# Side-chain substitutions at a modelled nanobody–RimM interface

The target was ribosome maturation factor RimM from a Clostridiales bacterium, a protein that assists assembly of the small ribosomal subunit. The site lay in the C-terminal half of the sequence, on a set of β-strands and their adjoining loops. The binder was a nanobody of 116 residues. All structures and outcomes described here were predicted by computation, and none was measured in an experiment.

Target sequence: MEETLVIGVVAKPQGVRGELKITPYTDDLKRFTKLKSVIIDGKTYSVAGAKALSGFAVISLSGVTDRNAAETFRGKLLRVERKDGAPLKENEFYIADVIGCSLFTESGEKVGVITDVTQAKTDVFTVKTVSGKIMRFPFLKDLLVNADVANFSITVKEKRLKEVGCYED

Starting nanobody: QVQLQESGGGLVQAGGSLRLSCAASGNISGVPMYGWYRQAPGKEREFVAGIARDRTYYADSVKGRFTISRDNAKNTVYLQMNSLKPEDTAVYYCAAESRRDIEFYWGQGTQVTVSS

Here is the predicted structure of the unmutated complex.
């Protein structure tokens, strides 16, 4: 069981007083306004302030008060302890919980195993199929039938998967 | 690394039953799912049944006829195959799905032949 969860990545310094622009790995941007601390490169930082904006968050960390200090965080992942993660909405899951999950269709057919997630506006899941092929699909909200991460399984609508999935080669 | 060894395949008449076994060894701690797959000549390997911590999964073509189970004390996964049809003829593979390695580990396969 992982001790920490990734909740976003530092995109860049924001402004001149040490704020950080965060690309979130969750749709619920308000979670950033409730954070008291974050873990970056294994070190815990107190969150001095946070704002949720359209499509991103801006946070300030105690002790990070100018742009040069903020620049050292560019590209680094923000983590929280799993116990400190915000409650998930129904069928919501953390990125760390989806890699390694089996992908099924609603008819019970197994597509493969999720091997990677490329984070973007719409996350792209990479699947190694049962036949050994590589397939990718954007994880659209209307695809999901069920997420059962305790049993390492995600079920999606077969028709939608065929519409949006793309095989390599 | 996970090692898997299947047994129990053979020749059986339509309507008959077989029980496949898959003994797992190696670094099997935390394997989230074991499964049975099959490959008929000229076809792609397909999923048959899977067993996770709390749940089992079946392809539609085998629901009601096949049962997957496991014995954690023996680190062995079973596939009970009842009401066999000629269409079930294939090489049956056991697989372990490693979340840590993001990889399928496969057994050598065992032949099941269902004659009419």
């Amino acid at each position: 069981m992982e001790e920490t969860l990734v909740i976003g990545v530092v995109a860049k310094p924001q402004g001149v007083r040490g704020e950080l622009k965060i690309t979130p790995y969750t749709d619920d941007l308000k979670r950033f306004t409730k954070l008291k601390s974050v873990i970056i490169d294994g070190k815990t930082y107190s969150v001095a302030g946070a704002k949720a904006l359209s499509g991103f968050a801006v946070i300030s960390l105690s002790g990070v008060t100018d742009r040069n200090a903020a620049e050292t965080f560019r590209g680094k992942l923000l983590r929280v302890e799993r116990k400190d993660g915000a409650p998930l909405k129904e069928n919501e899951f953390y990125i760390a919980d989806v890699i390694g999950c089996s992908l099924f269709t609603e008819s019970g057919e197994k597509v493969g195993v999720i091997t990677d997630v490329t984070q973007a506006k719409t996350d792209v899941f990479t699947v190694k199929t049962v036949s050994g092929k590589i397939m990718r699909f954007p994880f659209l909200k209307d695809l999901l039938v069920n997420a059962d991460v305790a049993n390492f399984s995600i079920t999606v609508k077969e028709k939608r998967l065929k519409e949006v999935g793309c095989y390599e080669d | 690394q996970v090692q898997l060894q299947e047994s129990g395949g053979g020749l059986v008449q339509a309507g008959g039953s077989l029980r496949l076994s898959c003994a797992a060894s190696g670094n099997i701690s935390g394997v989230p799912m074991y499964g049975w797959y099959r490959q008929a000549p000229g076809k792609e390997r397909e999923f048959v049944a899977g067993i996770a911590r709390d749940r089992t999964y079946y392809a539609d073509s085998v629901k009601g006829r096949f049962t997957i189970s496991r014995d954690n004390a023996k680190n062995t996964v079973y596939l009970q195959m009842n009401s066999l049809k000629p269409e079930d003829t294939a090489v049956y593979y056991c697989a372990a799905e490693s979340r840590r390695d993001i990889e399928f580990y496969w057994g050598q396969g065992t032949q099941v032949t269902v004659s009419s």

Residues are numbered sequentially along each chain, without an antibody numbering scheme. Substitutions always refer to the binder, and each variant was made from, and compared with, the best design so far.

## CDR2 and CDR1 positions facing the site

The first variant carried Ala59Asn in CDR2. No contacts could be assigned to the alanine, because the starting design had no reliably modelled position on RimM. The variant was a better predicted binder and became the best design so far. Asn59 formed a hydrogen bond with target Glu109. An amide can donate a hydrogen to a carboxylate, as a methyl group cannot, and this may have helped to settle the nanobody against the loop.

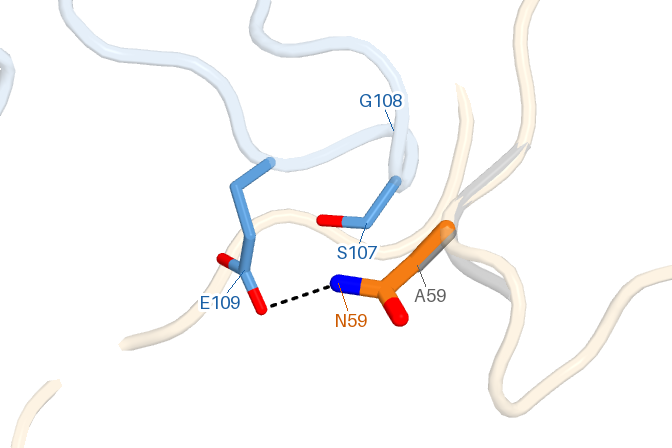
Ala59Asn near target Ser107, Gly108 and Glu109, with the old binder laid onto the new pose and the old side chain in gray, the new one in orange and target residues in blue. The close-ups each come from a single predicted structure, whose polar contacts are dashed; the discussion ignores those that don't recur across predictions.

Met33Gly removed a CDR1 side chain that lay against target Ser102 and Phe104. The result was a large predicted loss, and the complex could no longer be modelled with confidence. Glycine probably left a gap in the packing and may also have loosened the loop.

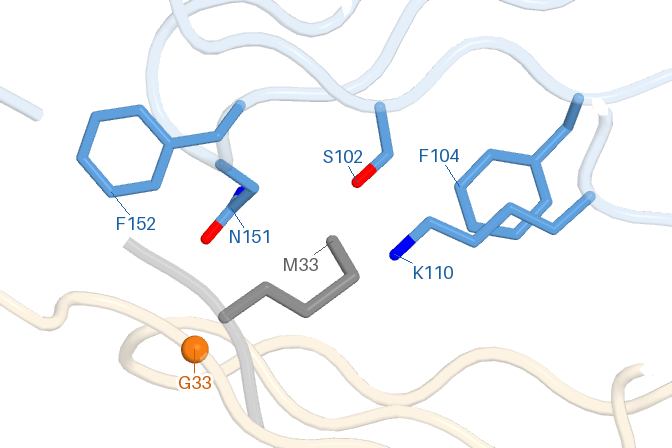
Met33Gly with target Ser102, Phe104 and Phe152.

## CDR3 and the strand surface

The next variant combined Asn59Ala, Glu97Gln, Ile102Ala and Phe104Glu. Asn59 had bonded to target Glu109, while in CDR3 Glu97 had a hydrogen bond to target Ser102 and a salt bridge to Lys110. Binder Ile102 had rested on target Thr115, and binder Phe104 on Val113 and Val130. Predicted binding was weaker. Ala59 only grazed the target, though Ala102 still reached Thr115. Gln97 touched target Val113 and hydrogen-bonded to Ser102, Lys110 and the Gly100 backbone, while Glu104 took over the salt bridge and kept Val113 but not Val130. Contacts also shifted elsewhere, including the loss of a backbone bond between binder Asp60 and target Ser107. Reduced nonpolar packing may have contributed, but no single substitution could be blamed.

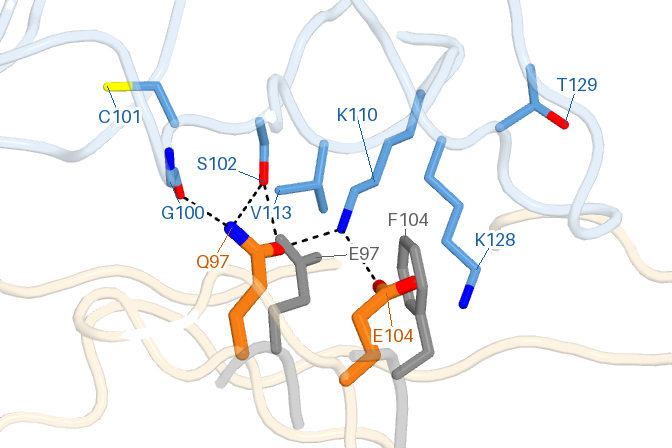
Glu97Gln and Phe104Glu with target Ser102, Lys110 and Val113.

Glu97Arg, made alone, reversed the charge of the residue that bound target Ser102 and Lys110. It was expected to reduce affinity sharply, and no dependable binding arrangement emerged. The likely cause was a longer, positive side chain placed beside a lysine that had previously had an acidic partner.

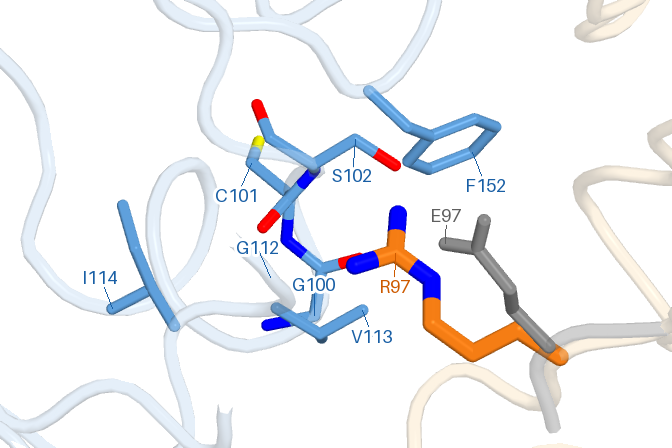
Glu97Arg, laid onto the earlier design's pose, with target Gly100, Ser102 and Val113.

Met33Ile returned to the CDR1 residue lying on target Ser102 and Phe104. This variant was a far better predicted binder, and it was carried forward with Asn59. Ile33 packed against target Phe152 instead. Framework residues Tyr37 and Arg45 gained contact with target Lys110 and Val130, and the backbone of binder Arg99 bonded to target Arg79. In exchange, the binder's Ala52 lost its packing on Asn151, Glu97 its bond to Ser102, and Glu103 its salt bridge to Lys128. Isoleucine is shorter and less flexible than methionine, and its branched shape may have seated the nanobody more snugly against the aromatic ring.

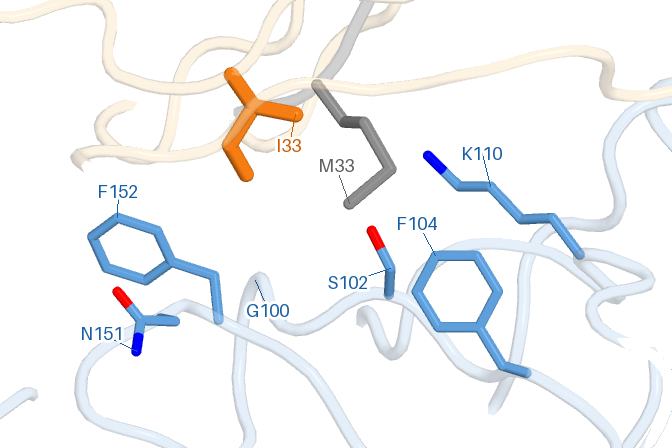
Met33Ile with target Ser102, Phe104 and Phe152.

## CDR2 and the loop around target Asn151

Arg55Tyr, Tyr57Trp, Arg99Asp and Phe104Ala were then introduced together. Arg55 had paired with target Asp148 and lain against Asn151. Tyr57 had packed on target Phe104 and Ser153, with hydrogen bonds to Ser153 and the Asn151 backbone. In CDR3, Arg99 had touched target Phe152 and bonded to the Ile99 backbone and to Arg79, despite sharing the latter's charge, while binder Phe104 had covered Val113. The combination was expected to hurt greatly and gave no credible complex. It removed a salt bridge partner, enlarged one ring and deleted another, so several causes were plausible.

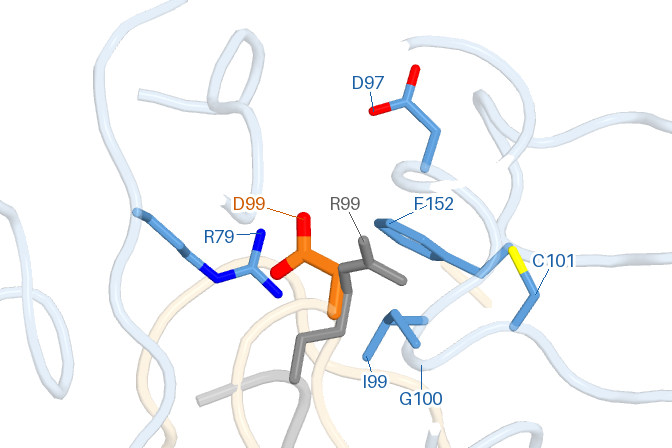
Arg99Asp, laid onto the earlier design's pose, with target Arg79, Ile99 and Phe152.

Another variant changed only CDR2, through Asp54Glu, Arg55Trp, Tyr57Phe and Tyr58Arg. Asp54 and Tyr58 had merely brushed target Asn151 and Gly108, respectively, whereas Arg55 and Tyr57 made the contacts just described. Predicted binding was much weaker, and the nanobody's position became uncertain. Tryptophan could not replace the ion pair with target Asp148, and phenylalanine lacked the tyrosine hydroxyl. The loss of Arg55 was shared with the preceding variant, which made it a suspect, although it was never tested alone.

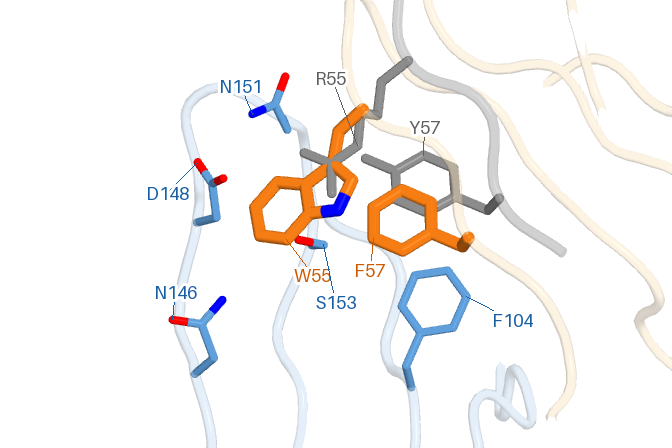
Tyr57Phe and Arg55Trp with target Phe104, Asp148, Asn151 and Ser153.

Ala52Met enlarged a CDR2 residue that made only faint contact with target Asn151 and Phe152. A large predicted loss followed, although the complex was still modelled. Met52 reached target Ser102 and Phe104, while binder Arg99 lost its bond to Arg79 and binder Ile102 left Ile99. These contacts did not readily explain the size of the loss. Notably, Met33 had occupied the same patch before its replacement, so a long side chain there may have disturbed the overall fit.

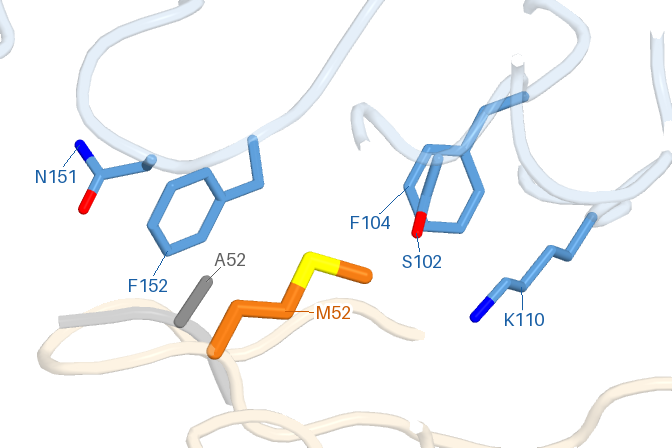
Ala52Met with target Ser102, Phe104, Asn151 and Phe152.

Asp54Asn neutralized the CDR2 residue that skirted target Asn151. Predicted binding was essentially unchanged, and the substitution was not retained at this stage. Asn54 made a backbone hydrogen bond to Asn151, but packing was lost between binder Tyr37, Arg45 and Ile102 and target Lys110, Val130 and Ile99, respectively. The changes may have offset one another.

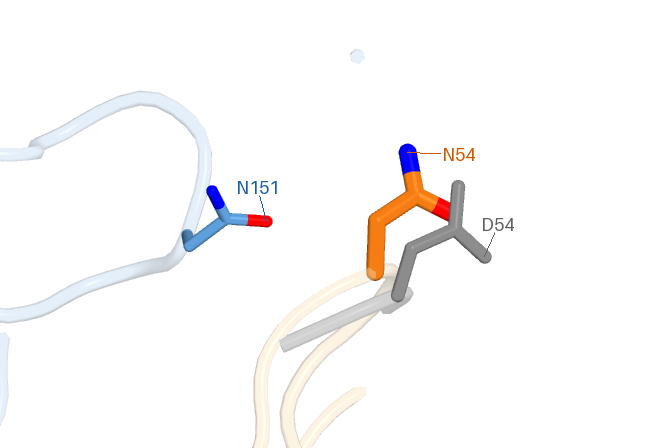
Asp54Asn with target Asn151.

## The margins of CDR2 and CDR3

Arg53Tyr, Asn59Lys, Arg100Leu and Phe104Trp formed the next variant. Arg53 had packed on target Glu2 and Phe152 and bonded to the Ala150 backbone, and Asn59 had bonded to Glu109. Binder Arg100 had leaned on target Asp41, and binder Phe104 on Val113. This was a much poorer predicted binder, for which no settled placement was found. Lys59 could in principle have paired with Glu109, but any such benefit did not offset the rest. Losing the Arg53 contacts or crowding Val113 with a larger ring were possible reasons that could not be separated.

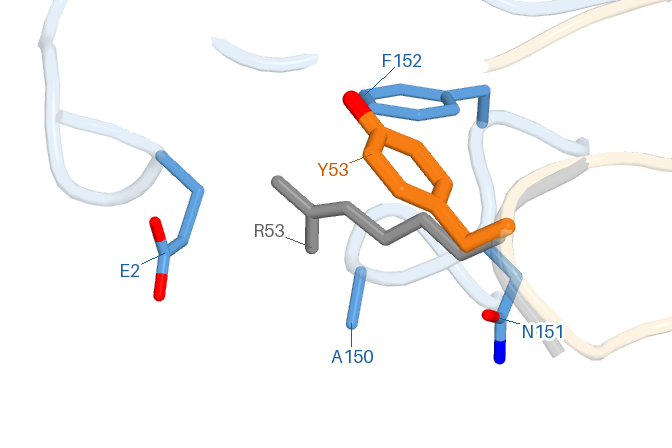
Arg53Tyr, laid onto the earlier design's pose, with target Glu2, Ala150 and Phe152.

Tyr58Leu replaced the CDR2 ring that just reached target Gly108. It was expected neither to help nor to hurt, and was set aside. Leu58 remained just as peripheral, which probably explained the tolerance. Elsewhere, binder Arg100 gained a salt bridge to target Asp41, and binder Arg45 lost contact with Val130.

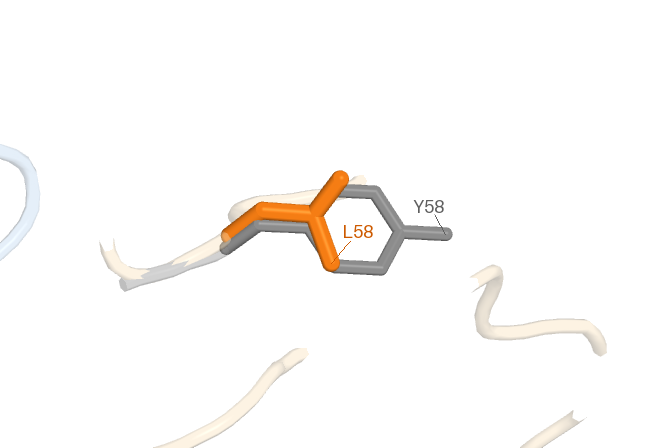
Tyr58Leu, with no target residue close enough to be drawn.

Arg100His shortened the CDR3 side chain lying against target Asp41. There was no appreciable predicted gain or loss, so arginine stayed. His100 packed on the same aspartate, suggesting that this contact did not need a full positive charge.

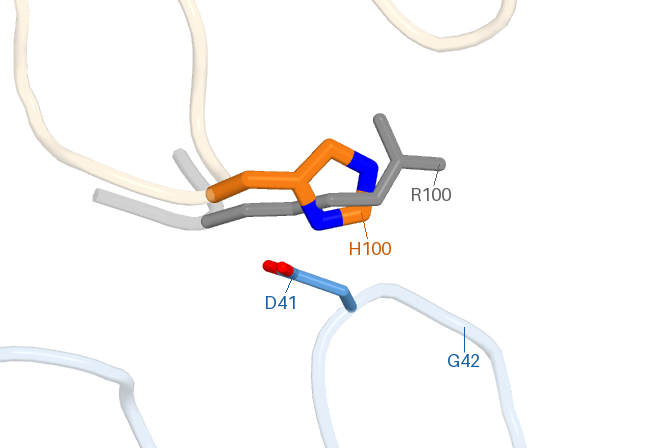
Arg100His with target Asp41 and Gly42.

Asp54Asn was next combined with Tyr57His, Ser98Asp and Ile102Leu. Asp54 had been in marginal contact with target Asn151, and Tyr57 had engaged target Phe104, Asn151 and Ser153. In CDR3, Ser98 had no persistent partner, while Ile102 packed on target Leu77, Ile99 and Thr115. The set was expected to enhance affinity, and all four substitutions entered the best design so far. Asn54 again made its backbone bond to Asn151. His57 kept only the packing on target Phe104, Leu102 kept only Thr115, and Asp98 stayed clear of the target. Binder Glu103 regained its salt bridge to target Lys128, while binder Arg45 and Arg99 lost Val130 and Arg79, respectively.

The restored ion pair may have helped, but the contacts gave no full explanation. Asp54Asn had been neutral alone, and none of the other substitutions was isolated. The hydrogen bonds of Tyr57, at least, were dispensable in this setting.

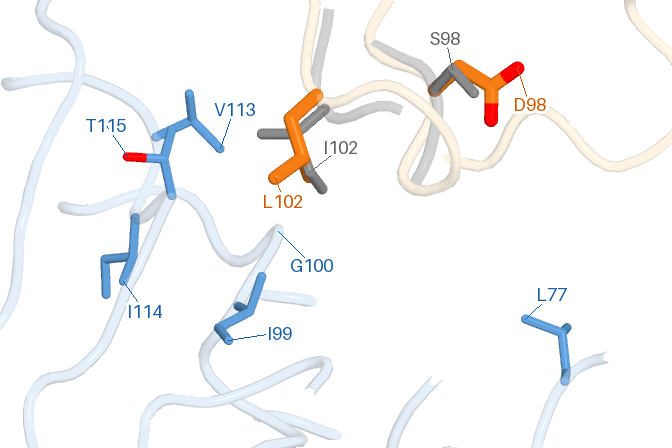
Ile102Leu and Ser98Asp with target Leu77, Ile99 and Thr115.

## CDR3 and CDR1 near target Lys110 and Phe152

Glu97Arg was made in this new background, where the glutamate formed a salt bridge with target Lys110. Predicted binding was again far weaker, with no reliable model of the complex. The repeated result supported the inference that a long, positive side chain was ill suited to this position.

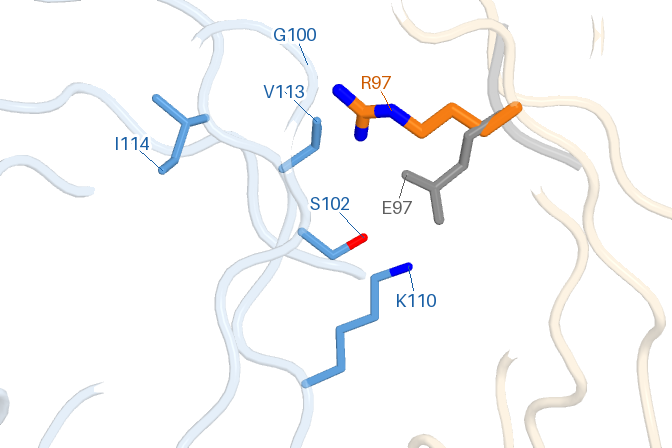
Glu97Arg, laid onto the earlier design's pose, with target Ser102, Lys110 and Val113.

Arg100Ser trimmed a CDR3 residue that by now had no lasting contact with RimM. Predicted affinity stayed about level, and the variant was not adopted. Ser100 also lacked a steady partner, consistent with the earlier tolerance of histidine.

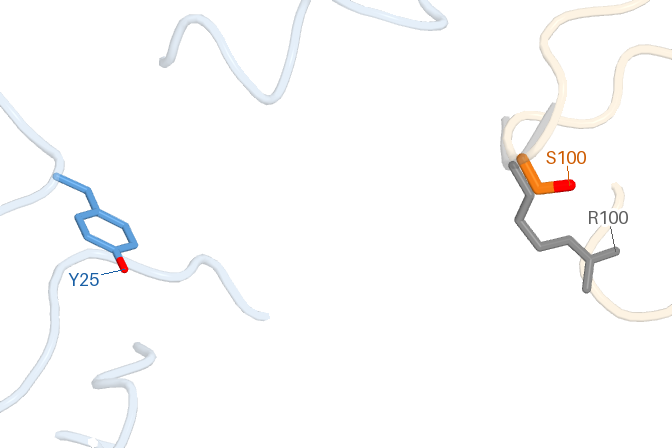
Arg100Ser with target Tyr25.

Ile33Trp placed an indole at the CDR1 position that packed on target Phe152. It was expected to hurt severely, and the nanobody could not be positioned with confidence. The ring was probably too bulky. Together with the glycine, methionine and isoleucine results, this suggested a space that needed filling but had strict limits of size and shape.

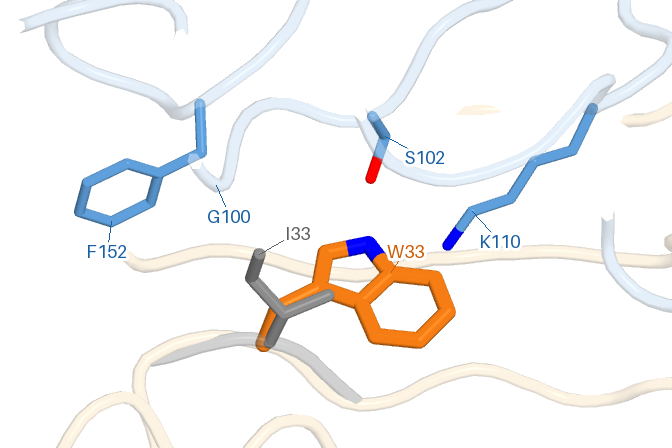
Ile33Trp, laid onto the earlier design's pose, with target Ser102, Lys110 and Phe152.

## The interface as a whole

The best design overall carried Met33Ile, Asp54Asn, Tyr57His, Ala59Asn, Ser98Asp and Ile102Leu. It was a far better predicted binder than the starting nanobody, and its interface was modelled with confidence.

Final nanobody: QVQLQESGGGLVQAGGSLRLSCAASGNISGVPIYGWYRQAPGKEREFVAGIARNRTHYNDSVKGRFTISRDNAKNTVYLQMNSLKPEDTAVYYCAAEDRRDLEFYWGQGTQVTVSS

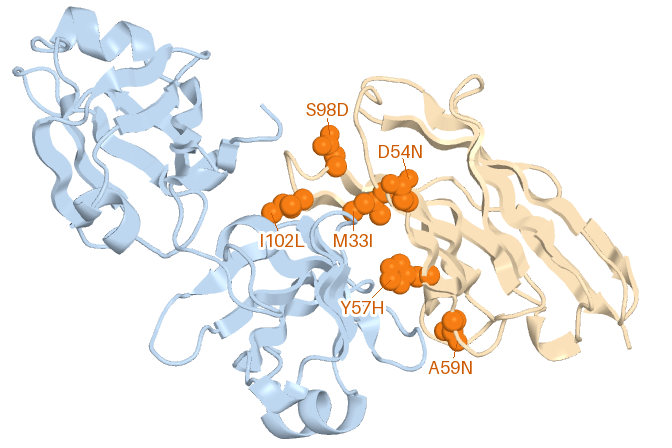
The final complex, with the target in pale blue, the binder in pale orange and the side chains that differ from the start as orange spheres.

The predictions favored a binder that covered the target's exposed nonpolar side chains and met the surrounding charges with suitable partners. Target Phe152 was packed by binder Pro32, Ile33, Arg53 and Arg99, and target Phe104 by Phe47 and His57. Binder Phe104 lay on Val113, and Tyr37 and Trp106 on Val130. Single substitutions gave the clearest support for a medium, branched hydrophobic residue at binder position 33, a small one at 52, an acid rather than a base at 97 facing target Lys110, and an amide at 59 facing Glu109. The models also suggested keeping binder Arg55 opposite target Asp148, Glu103 opposite Lys128, Arg53 beside Ala150 and phenylalanine at 104, although none of these was tested in isolation.

Binder positions 54, 58 and 100 tolerated the single substitutions tried and offered no predicted gain on their own. The changes the predictions most clearly disfavored were glycine or tryptophan at 33, methionine at 52, arginine at 97, and combinations that replaced Arg53 or Arg55 with an aromatic ring.